# Mutating a minibinder against a GCN5-related N-acetyltransferase

The target was a GCN5-related N-acetyltransferase from Bacteroidota.

Target sequence: MINVSPIRSKTDMEAAFAIRRVVFVEEQNVPAEDEYDEFEAESQHFLAYLDDQPVGTARWRRTSKGVKLERFAVLATARRKGVGQALVQTVLNDVFSQQPEPIESIYLHAQLSAMPLYESFGFVPVGPQFDECGIQHVKMVLPGKRMPSEQMSETRSPDSKPAQPGTTDNAAGNAQQVGAQPTERR

Starting binder sequence: MASEEDFEQLKSARRAIREAARELRAAKENGPGGKEDAEEILDALEKLLIRVYIYEFELRQAQAN

Computed backbone of the complex, before any changes:
């Protein structure tokens, strides 16, 4: 059973930081002092549980360029089990519930291996690929005129991309969208 | 109840902790021996940084209630 919810307690916030330490600091070699950045307090944070175990986290915040989704992390033992999809779904639901008007831009920086995950939610790649700590990334945006509440469980807009062979890829655990810090994987 | 000035002071404290950690890490990797002591201090700085974030988090939760 996968459950994702907004973080509202000290214990859950500590669990989210512990997951980020494992994924970003230990696995991806981000210096610890750079992982916990200045945007924590203004961000909305989420914790994912798998069978009552905290296994994943994400956050979003407003920026001058739109709403940025970042810090998607899933512990290795919980990857490829739908936790990343549940995190993306819950974060997007929260972003739209807090906006009385359409958001011009919702964006993230995805590792290339994670693109199918975000494409299934209607994100499209924009601009050039870039390298961060040896891992290729690309900016992906959710078109601002789209209302994705029901489309999250379906397909991308038929006008956006050619159909691709399906792959199941839970890339949230690879921190592919966490390019908020200057030198980490965007 | 905490004020916006209180939150700005907490943000400044977190920035100072991060800056201290960055300087010590650079010194550890580029400088003299004593790397075990530097690693212990870096671990302590990380713990303090997290503690200040959690303190700020609880203050904000109290205001939202």
């Amino acid at each position: 059973m996968i459950n994702v919810s907004p973080i509202r307690s000290k214990t859950d916030m500590e669990a989210a930081f512990a997951i980020r330490r494992v994924v970003f600091v230990e696995e991806q070699n981000v210096p610890a002092e750079d992982e916990y950045d200045e945007f924590e307090a203004e961000s909305q944070h989420f914790l994912a549980y798998l069978d009552d175990q905290p296994v994943g986290t994400a956050r979003w915040r407003r920026t001058s360029k739109g709403v940025k989704l970042e810090r998607f992390a899933v512990l290795a033992t919980a990857r490829r089990k739908g936790v990343g999809q549940a995190l993306v779904q819950t974060v997007l639901n929260d972003v739209f519930s807090q906006q009385p008007e359409p958001i011009e831009s919702i964006y993230l920086h995805a590792q290339l291996s994670a693109m199918p995950l975000y494409e299934s939610f209607g994100f499209v790649p924009v601009g050039p690929q870039f390298d961060e700590c040896g891992i290729q990334h690309v900016k992906m945006v959710l078109p601002g005129k789209r209302m994705p509440s029901e489309q999250m469980s379906e397909t991308r807009s038929p006008d956006s991309k050619p159909a691709q062979p399906g792959t199941t890829d839970n890339a949230a655990g690879n921190a592919q969208q966490v390019g908020a810090q200057p030198t980490e994987r965007r | 109840m905490a004020s916006e000035e209180d939150f700005e002071q907490l943000k400044s404290a977190r920035r100072a902790i991060r800056e201290a950690a960055r300087e010590l890490r650079a010194a550890k990797e580029n400088g003299p021996g004593g790397k075990e002591d530097a690693e212990e201090i870096l671990d302590a700085l990380e713990k303090l940084l997290i503690r200040v974030y959690i303190y700020e988090f609880e203050l904000r939760q109290a205001q939202a209630n």

Every structure and binding outcome here was computed, and none was measured.

1. Introducing p.Ile54Gln into the starting binder, the first template, sharply lowered its predicted affinity. Ile54, on the binder's second helix, had nestled among target Lys10, Met13, Glu14 and Phe17. Glutamine kept Lys10 and hydrogen-bonded to Glu14 but lost Met13 and Phe17, suggesting that a polar bond could not replace hydrophobic packing here.

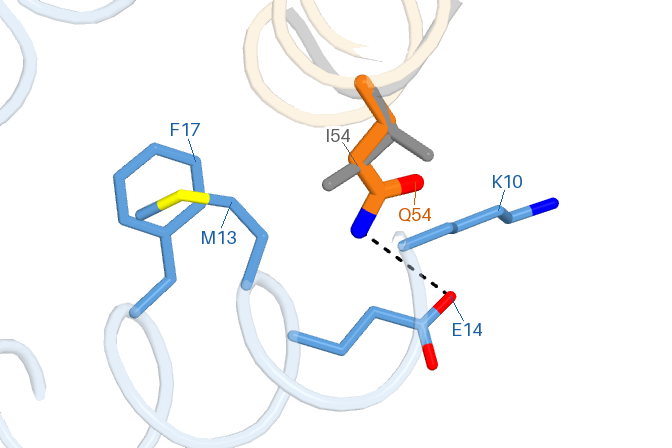
The p.Ile54Gln site, with the old side chain gray, the new one orange, and target Lys10, Met13, Glu14 and Phe17 blue. In every panel, a dashed line is a polar contact in that particular model; only those that persist from model to model count as bonds in the text.

2. The binder carrying p.Tyr53Arg was predicted to underperform the template by a wide margin. Tyr53, on the second helix, had rested against target Phe17 and Glu40. Arginine might seem a natural partner for that glutamate, but no reliable complex emerged. A charged group may be a poor neighbor for the Phe17 ring.

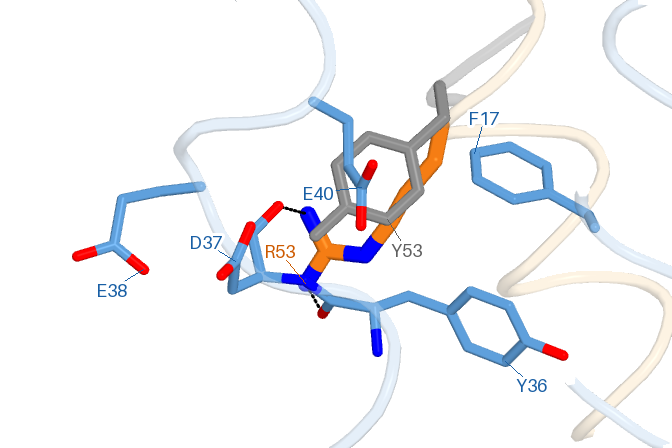
The p.Tyr53Arg site with target Phe17, Tyr36, Asp37, Glu38 and Glu40.

3. Against the target, the p.Ile54Val variant performed far worse than the template in the prediction. Valine kept target Lys10 but no longer reached Met13, Glu14 or Phe17, and binder Arg18 lost its salt bridge to target Glu38. Valine is hydrophobic but one carbon smaller than isoleucine, so reach appeared to matter as well as chemistry.

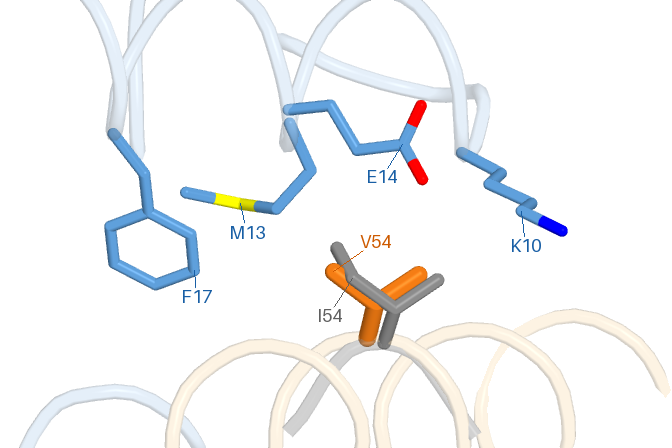
The p.Ile54Val site with target Lys10, Met13, Glu14 and Phe17.

4. The binder with p.Arg22Lys, p.Arg25Phe, p.Leu49Tyr and p.Glu56Lys was a much weaker predicted hit than the template. On the binder's first helix, Arg22 and Arg25 had formed salt bridges with target Asp34 and Glu33, respectively. On the second, Leu49 had met target Tyr36, and Glu56 had grazed target Ala41. The variant could not be placed with confidence. Removing a positive charge beside Glu33 was a plausible cost, but no mutation was isolated.

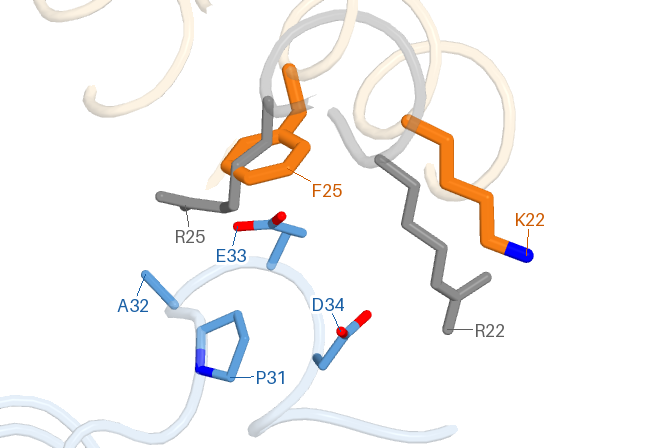
The p.Arg25Phe and p.Arg22Lys sites with target Pro31, Ala32, Glu33 and Asp34.

5. The outcome of p.Leu49Ile with p.Arg60His was a loss of predicted binding. On the binder's second helix, Ile49 kept target Tyr36 and added Glu33, while His60 settled against target Ala41, which arginine had only brushed. Binder Arg18 exchanged its salt bridge with target Glu38 for a hydrogen bond to the Tyr36 backbone. These mostly added contacts did not explain the decline.

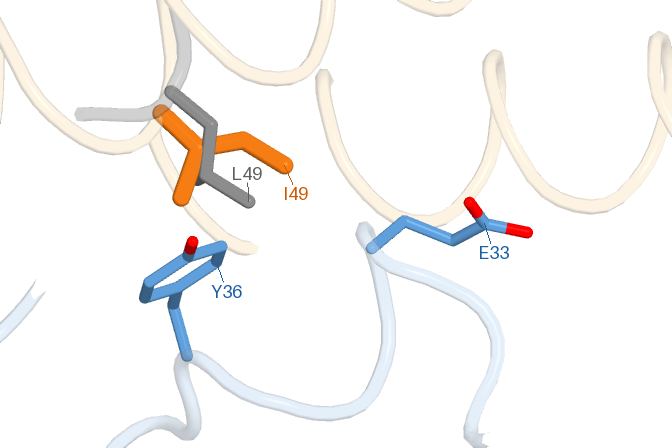
The p.Leu49Ile site with target Glu33 and Tyr36.

6. When p.Lys11Gln, p.Ala21Ser, p.Glu46Arg and p.Tyr53His were introduced into the template, modelled binding was greatly weakened. Binder positions 11, 21 and 53 kept their partners. Glu46, on the second helix, had made a salt bridge with target Arg21 and a hydrogen bond with Tyr36. Arginine lost both and set its positive charge beside Arg21. Repulsion was a likely contributor, though the other mutations may have shared the blame.

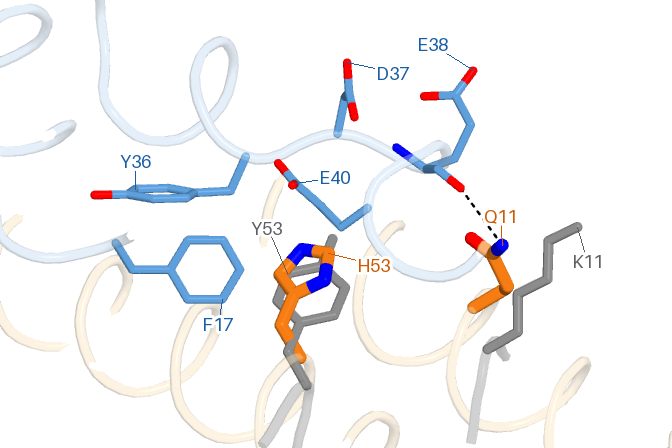
The p.Tyr53His and p.Lys11Gln sites with target Phe17, Tyr36, Asp37, Glu38 and Glu40.

7. Introducing p.Ile50Leu and p.Tyr53Lys lowered predicted affinity steeply. Binder Ile50 and Tyr53, a helical turn apart, had both lain against target Phe17, with Ile50 also meeting target Tyr36. The variant gave no trustworthy binding arrangement. Its resemblance to variant 2 suggested that position 53 disfavored a positive charge, although the leucine's part could not be separated.

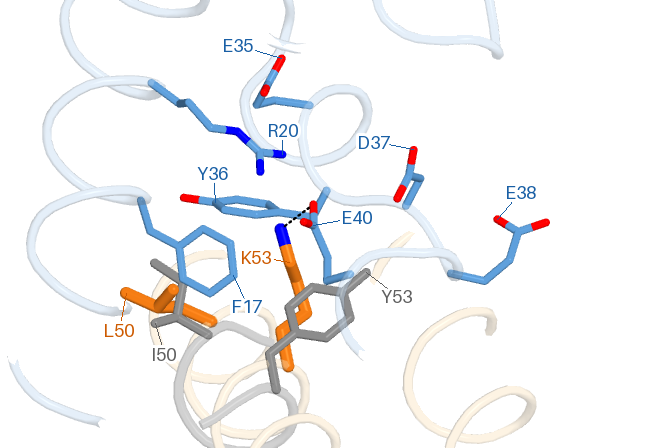
The p.Tyr53Lys and p.Ile50Leu sites with target residues including Phe17, Tyr36 and Glu40.

8. The binder carrying p.Ile54Val and p.Glu58Arg fell far short of the template in computed binding. Val54 touched target Lys10 and Phe17 but missed Met13 and Glu14. Binder Arg58, a turn further along, stayed against target Lys10, putting a positive charge where a negative one had been. Valine alone had already been very costly and may have accounted for the result.

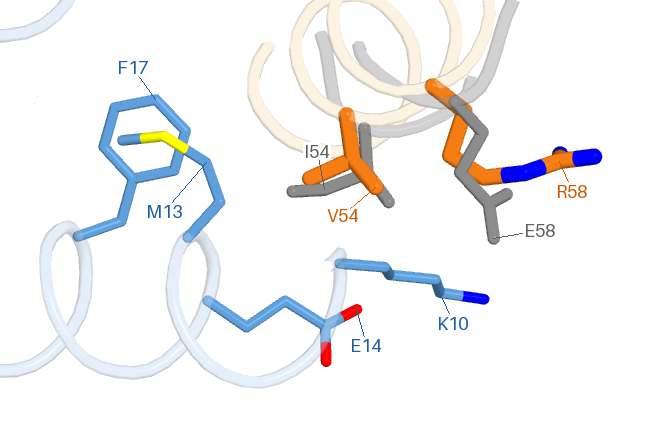
The p.Ile54Val and p.Glu58Arg sites with target Lys10, Met13, Glu14 and Phe17.

9. The p.Tyr53Ile and p.Arg60Glu variant was predicted to perform better than the template. Binder Ile53 retained target Phe17 and Glu40 and added Tyr36, while binder Glu60 sat more closely against target Ala41. The gain came despite losses elsewhere, including the salt bridge from binder Arg18 to target Glu38. A compact hydrophobic side chain may have suited the aromatic rings better, but neither mutation was tested alone. Both were carried into the new template.

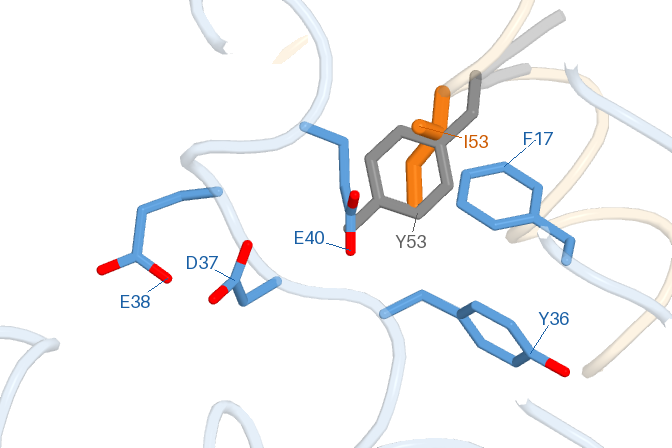
The p.Tyr53Ile site with target Phe17, Tyr36, Asp37, Glu38 and Glu40.

10. The binder with p.Arg14Ile was a stronger predicted hit than the template. Ile14, on the first helix, lay against target Glu38 as arginine had. Around it, binder Lys11 and Arg15 gained contact with Glu38, and Lys11 formed a salt bridge with target Glu42, although some packing against target Glu33 and Arg21 disappeared. The shorter side chain perhaps let its neighbors approach, so an acidic partner need not demand a basic residue. This variant became the template.

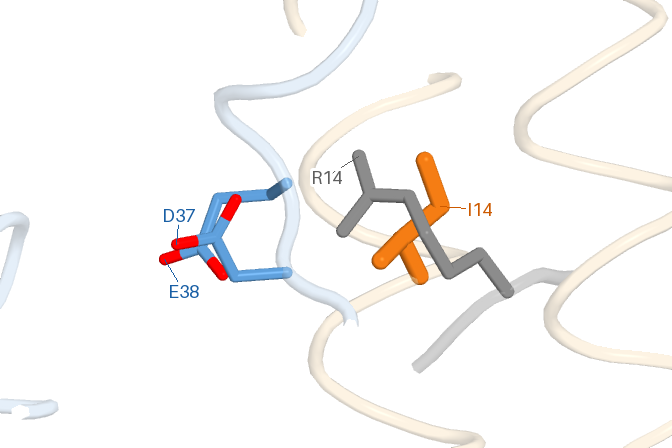
The p.Arg14Ile site with target Asp37 and Glu38.

11. The outcome of p.Ile50Leu with p.Ala64Lys was no real change in predicted binding. Binder Leu50 preserved the contacts with target Phe17 and Tyr36, and Lys64, at the end of the second helix, only skimmed target Gln44. Leucine's apparent tolerance strengthened the case against binder Lys53 in variant 7. The template stayed as it was.

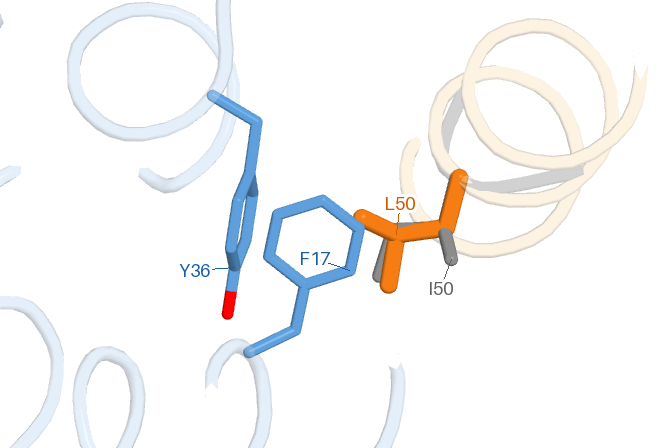
The p.Ile50Leu site with target Phe17 and Tyr36, the old binder superimposed on the new pose.

12. When p.Arg18Ile, p.Phe57Met, p.Glu60Arg and p.Gln61Val were introduced, predicted binding was severely weakened. Arg18, on the template's first helix, had hydrogen-bonded to the target backbone at Glu33 and Tyr36 and paired with Glu38. Isoleucine, lacking side-chain donors, merely leaned on Glu33. Binder Met57 moved from the target's Ile7–Ser9 loop toward Glu40, Ala41 and His45, binder Arg60 added target Glu42, and binder Val61 found no lasting partner. The whole binder shifted, detaching its Lys11 and Ile14 from target Glu38, so the cause was hard to assign.

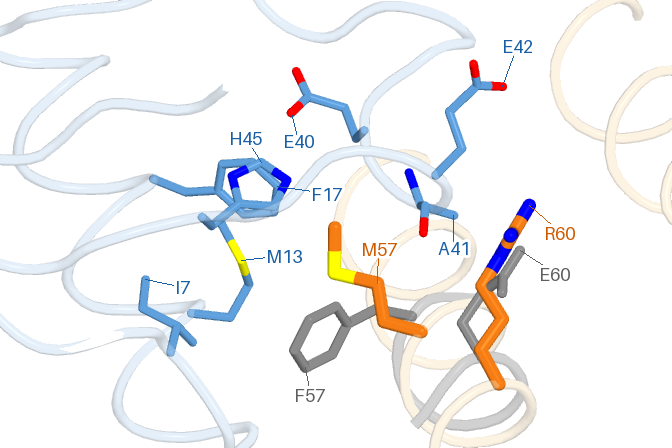
The p.Phe57Met and p.Glu60Arg sites with target residues including Ile7, Met13, Ala41, Glu42 and His45.

13. Introducing p.Ala21Val, p.Arg22Asn, p.Phe57Ile and p.Glu58Lys greatly lowered computed affinity. Binder Ala21 had touched target Glu33, and binder Arg22 had paired with target Asp34. On the other helix, Phe57 had covered the target's Ile7–Ser9 loop and Met13, while Glu58 met target Lys10. With no dependable model of the complex, a lost salt bridge, lost aromatic packing and repulsion between lysines all remained possible causes.

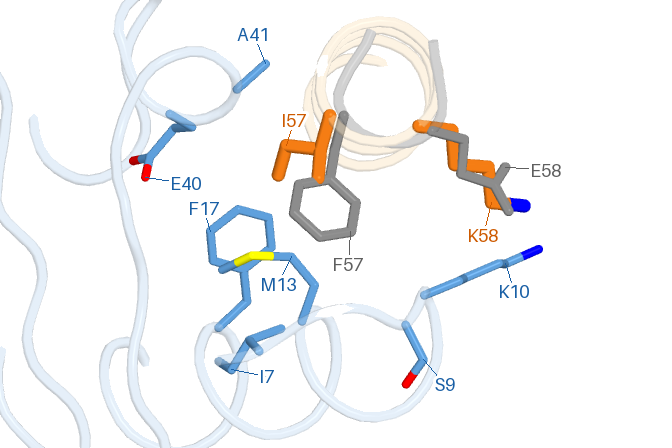
The p.Phe57Ile and p.Glu58Lys sites with target residues including Ile7, Ser9, Lys10 and Met13, the variant superimposed on the earlier design's pose.

14. The binder carrying p.Phe57Met and p.Glu60Arg roughly matched the template in predicted binding. Methionine kept target Met13 and traded the Ile7–Ser9 loop for Glu40, Ala41 and His45, while arginine reached target Glu42 as well as Ala41. The new packing seemed to offset the old. By comparison, the damage in variant 12 probably depended on p.Arg18Ile, p.Gln61Val or both. The template was retained.

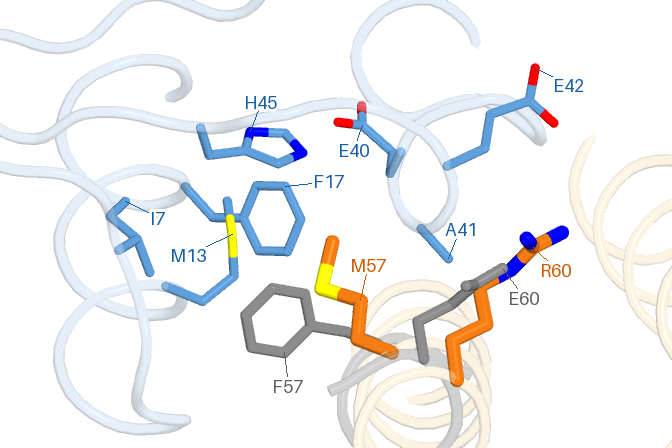
The p.Phe57Met and p.Glu60Arg sites with target residues including Met13, Glu40, Ala41, Glu42 and His45.

15. Against the target, the p.Arg18Asn and p.Ala21Lys variant was predicted to perform worse than the template. Binder Asn18 kept the hydrogen bond to the target's Tyr36 backbone but lost the bond to Glu33 and the salt bridge with Glu38. Binder Lys21 touched target Glu33 without forming a salt bridge. Short, neutral asparagine may have done only part of arginine's job, though the lysine could also have contributed.

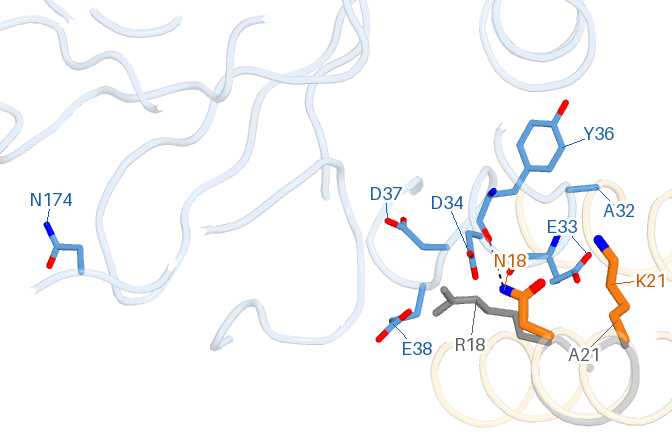
The p.Arg18Asn and p.Ala21Lys sites with target residues including Glu33, Tyr36, Asp37 and Glu38.

16. The binder with p.Gly34Ser, p.Arg51Ala, p.Glu56Ala and p.Ala64Lys was a stronger predicted hit than the template. Binder Lys64 hydrogen-bonded to target Gln44, binder Ala56 eased away from target Ala41, and binder Lys11 gained target Phe39. Position 34, in the binder's loop, and position 51, on its second helix, had no persistent target contact before or after. The new bond, less negative charge near an acidic surface, or alanine's preference for helices might have helped, but none was isolated, and Lys64 had brought no gain in variant 11. All four mutations entered the template.

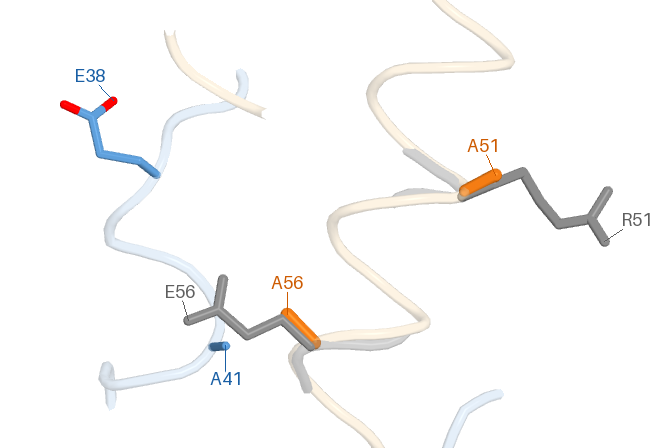
The p.Glu56Ala and p.Arg51Ala sites with target Glu38 and Ala41.

17. The outcome of p.Lys11Gly with p.Arg18Phe was a large loss of predicted binding. Glycine gave up binder Lys11's contacts with target Glu38, Phe39 and Glu42, and may have loosened the first helix. Phenylalanine only brushed target Glu33 and Glu38, its ring unable to supply arginine's hydrogen bonds or charge. Either mutation could have been costly.

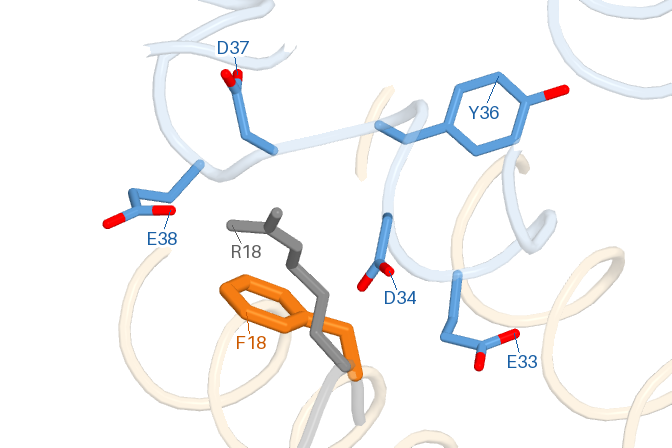
The p.Arg18Phe site with target Glu33, Asp34, Tyr36, Asp37 and Glu38.

18. When p.Lys11Ala was introduced into the template, predicted binding was left essentially unchanged. Alanine lost target Phe39 and the salt bridge to Glu42, and scarcely reached Glu38, so those contacts appeared dispensable. The loss in variant 17 therefore more likely came from replacing binder Arg18, from glycine's flexibility, or from both. The alanine was not carried forward.

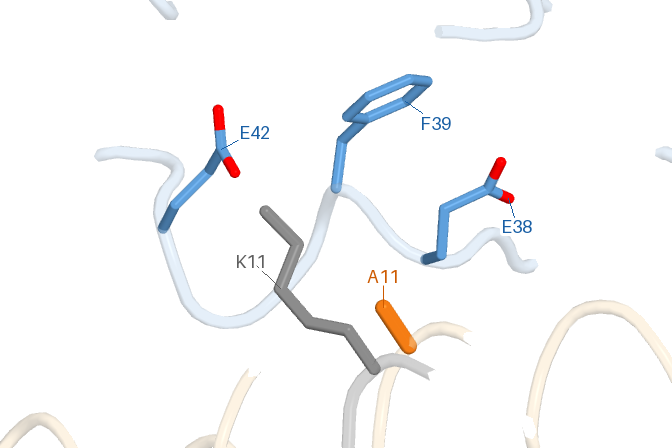
The p.Lys11Ala site with target Glu38, Phe39 and Glu42.

The best design overall was variant 16, predicted to bind far better than the starting binder. It carried p.Arg14Ile, p.Gly34Ser, p.Arg51Ala, p.Tyr53Ile, p.Glu56Ala, p.Arg60Glu and p.Ala64Lys.

Final binder sequence: MASEEDFEQLKSAIRAIREAARELRAAKENGPGSKEDAEEILDALEKLLIAVIIYAFELEQAQKN

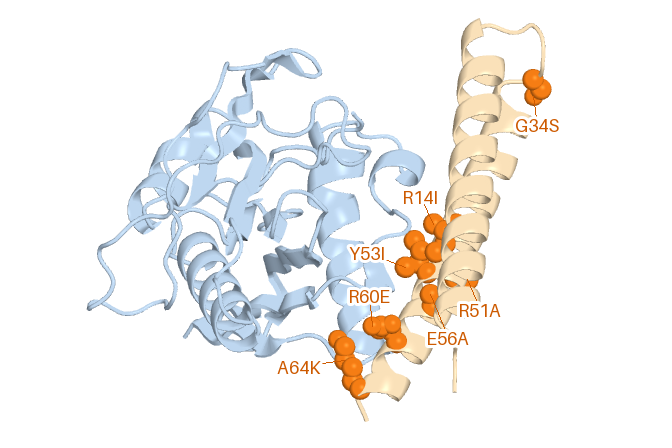
The whole final complex, with the target pale blue, the binder pale orange and side chains that differ from the start as orange spheres.

Against this target, the predictions favored a hydrophobic face on the binder's second helix, covering target Met13, Phe17 and Tyr36. That meant isoleucine at binder positions 53 and 54, isoleucine or apparently leucine at 50, and phenylalanine at 57, where methionine was tolerated alongside Arg60. Acidic binder residues flanked this face, with Glu46 opposite target Arg21 and Glu58 beside target Lys10.

On the first helix, the predictions favored isoleucine at 14, the only gain traced to a single mutation, and arginines at 18, 22 and 25 facing the target's acidic stretch from Glu33 to Glu38. Support for those arginines came from combined mutations and was strongest for binder Arg18, which also gripped the target backbone. Binder position 11 did not need its lysine. The clearest things to avoid were a smaller or polar side chain at binder position 54 and a positive charge at 53, followed less certainly by replacing Arg18 or reversing the charge at 46 or 58.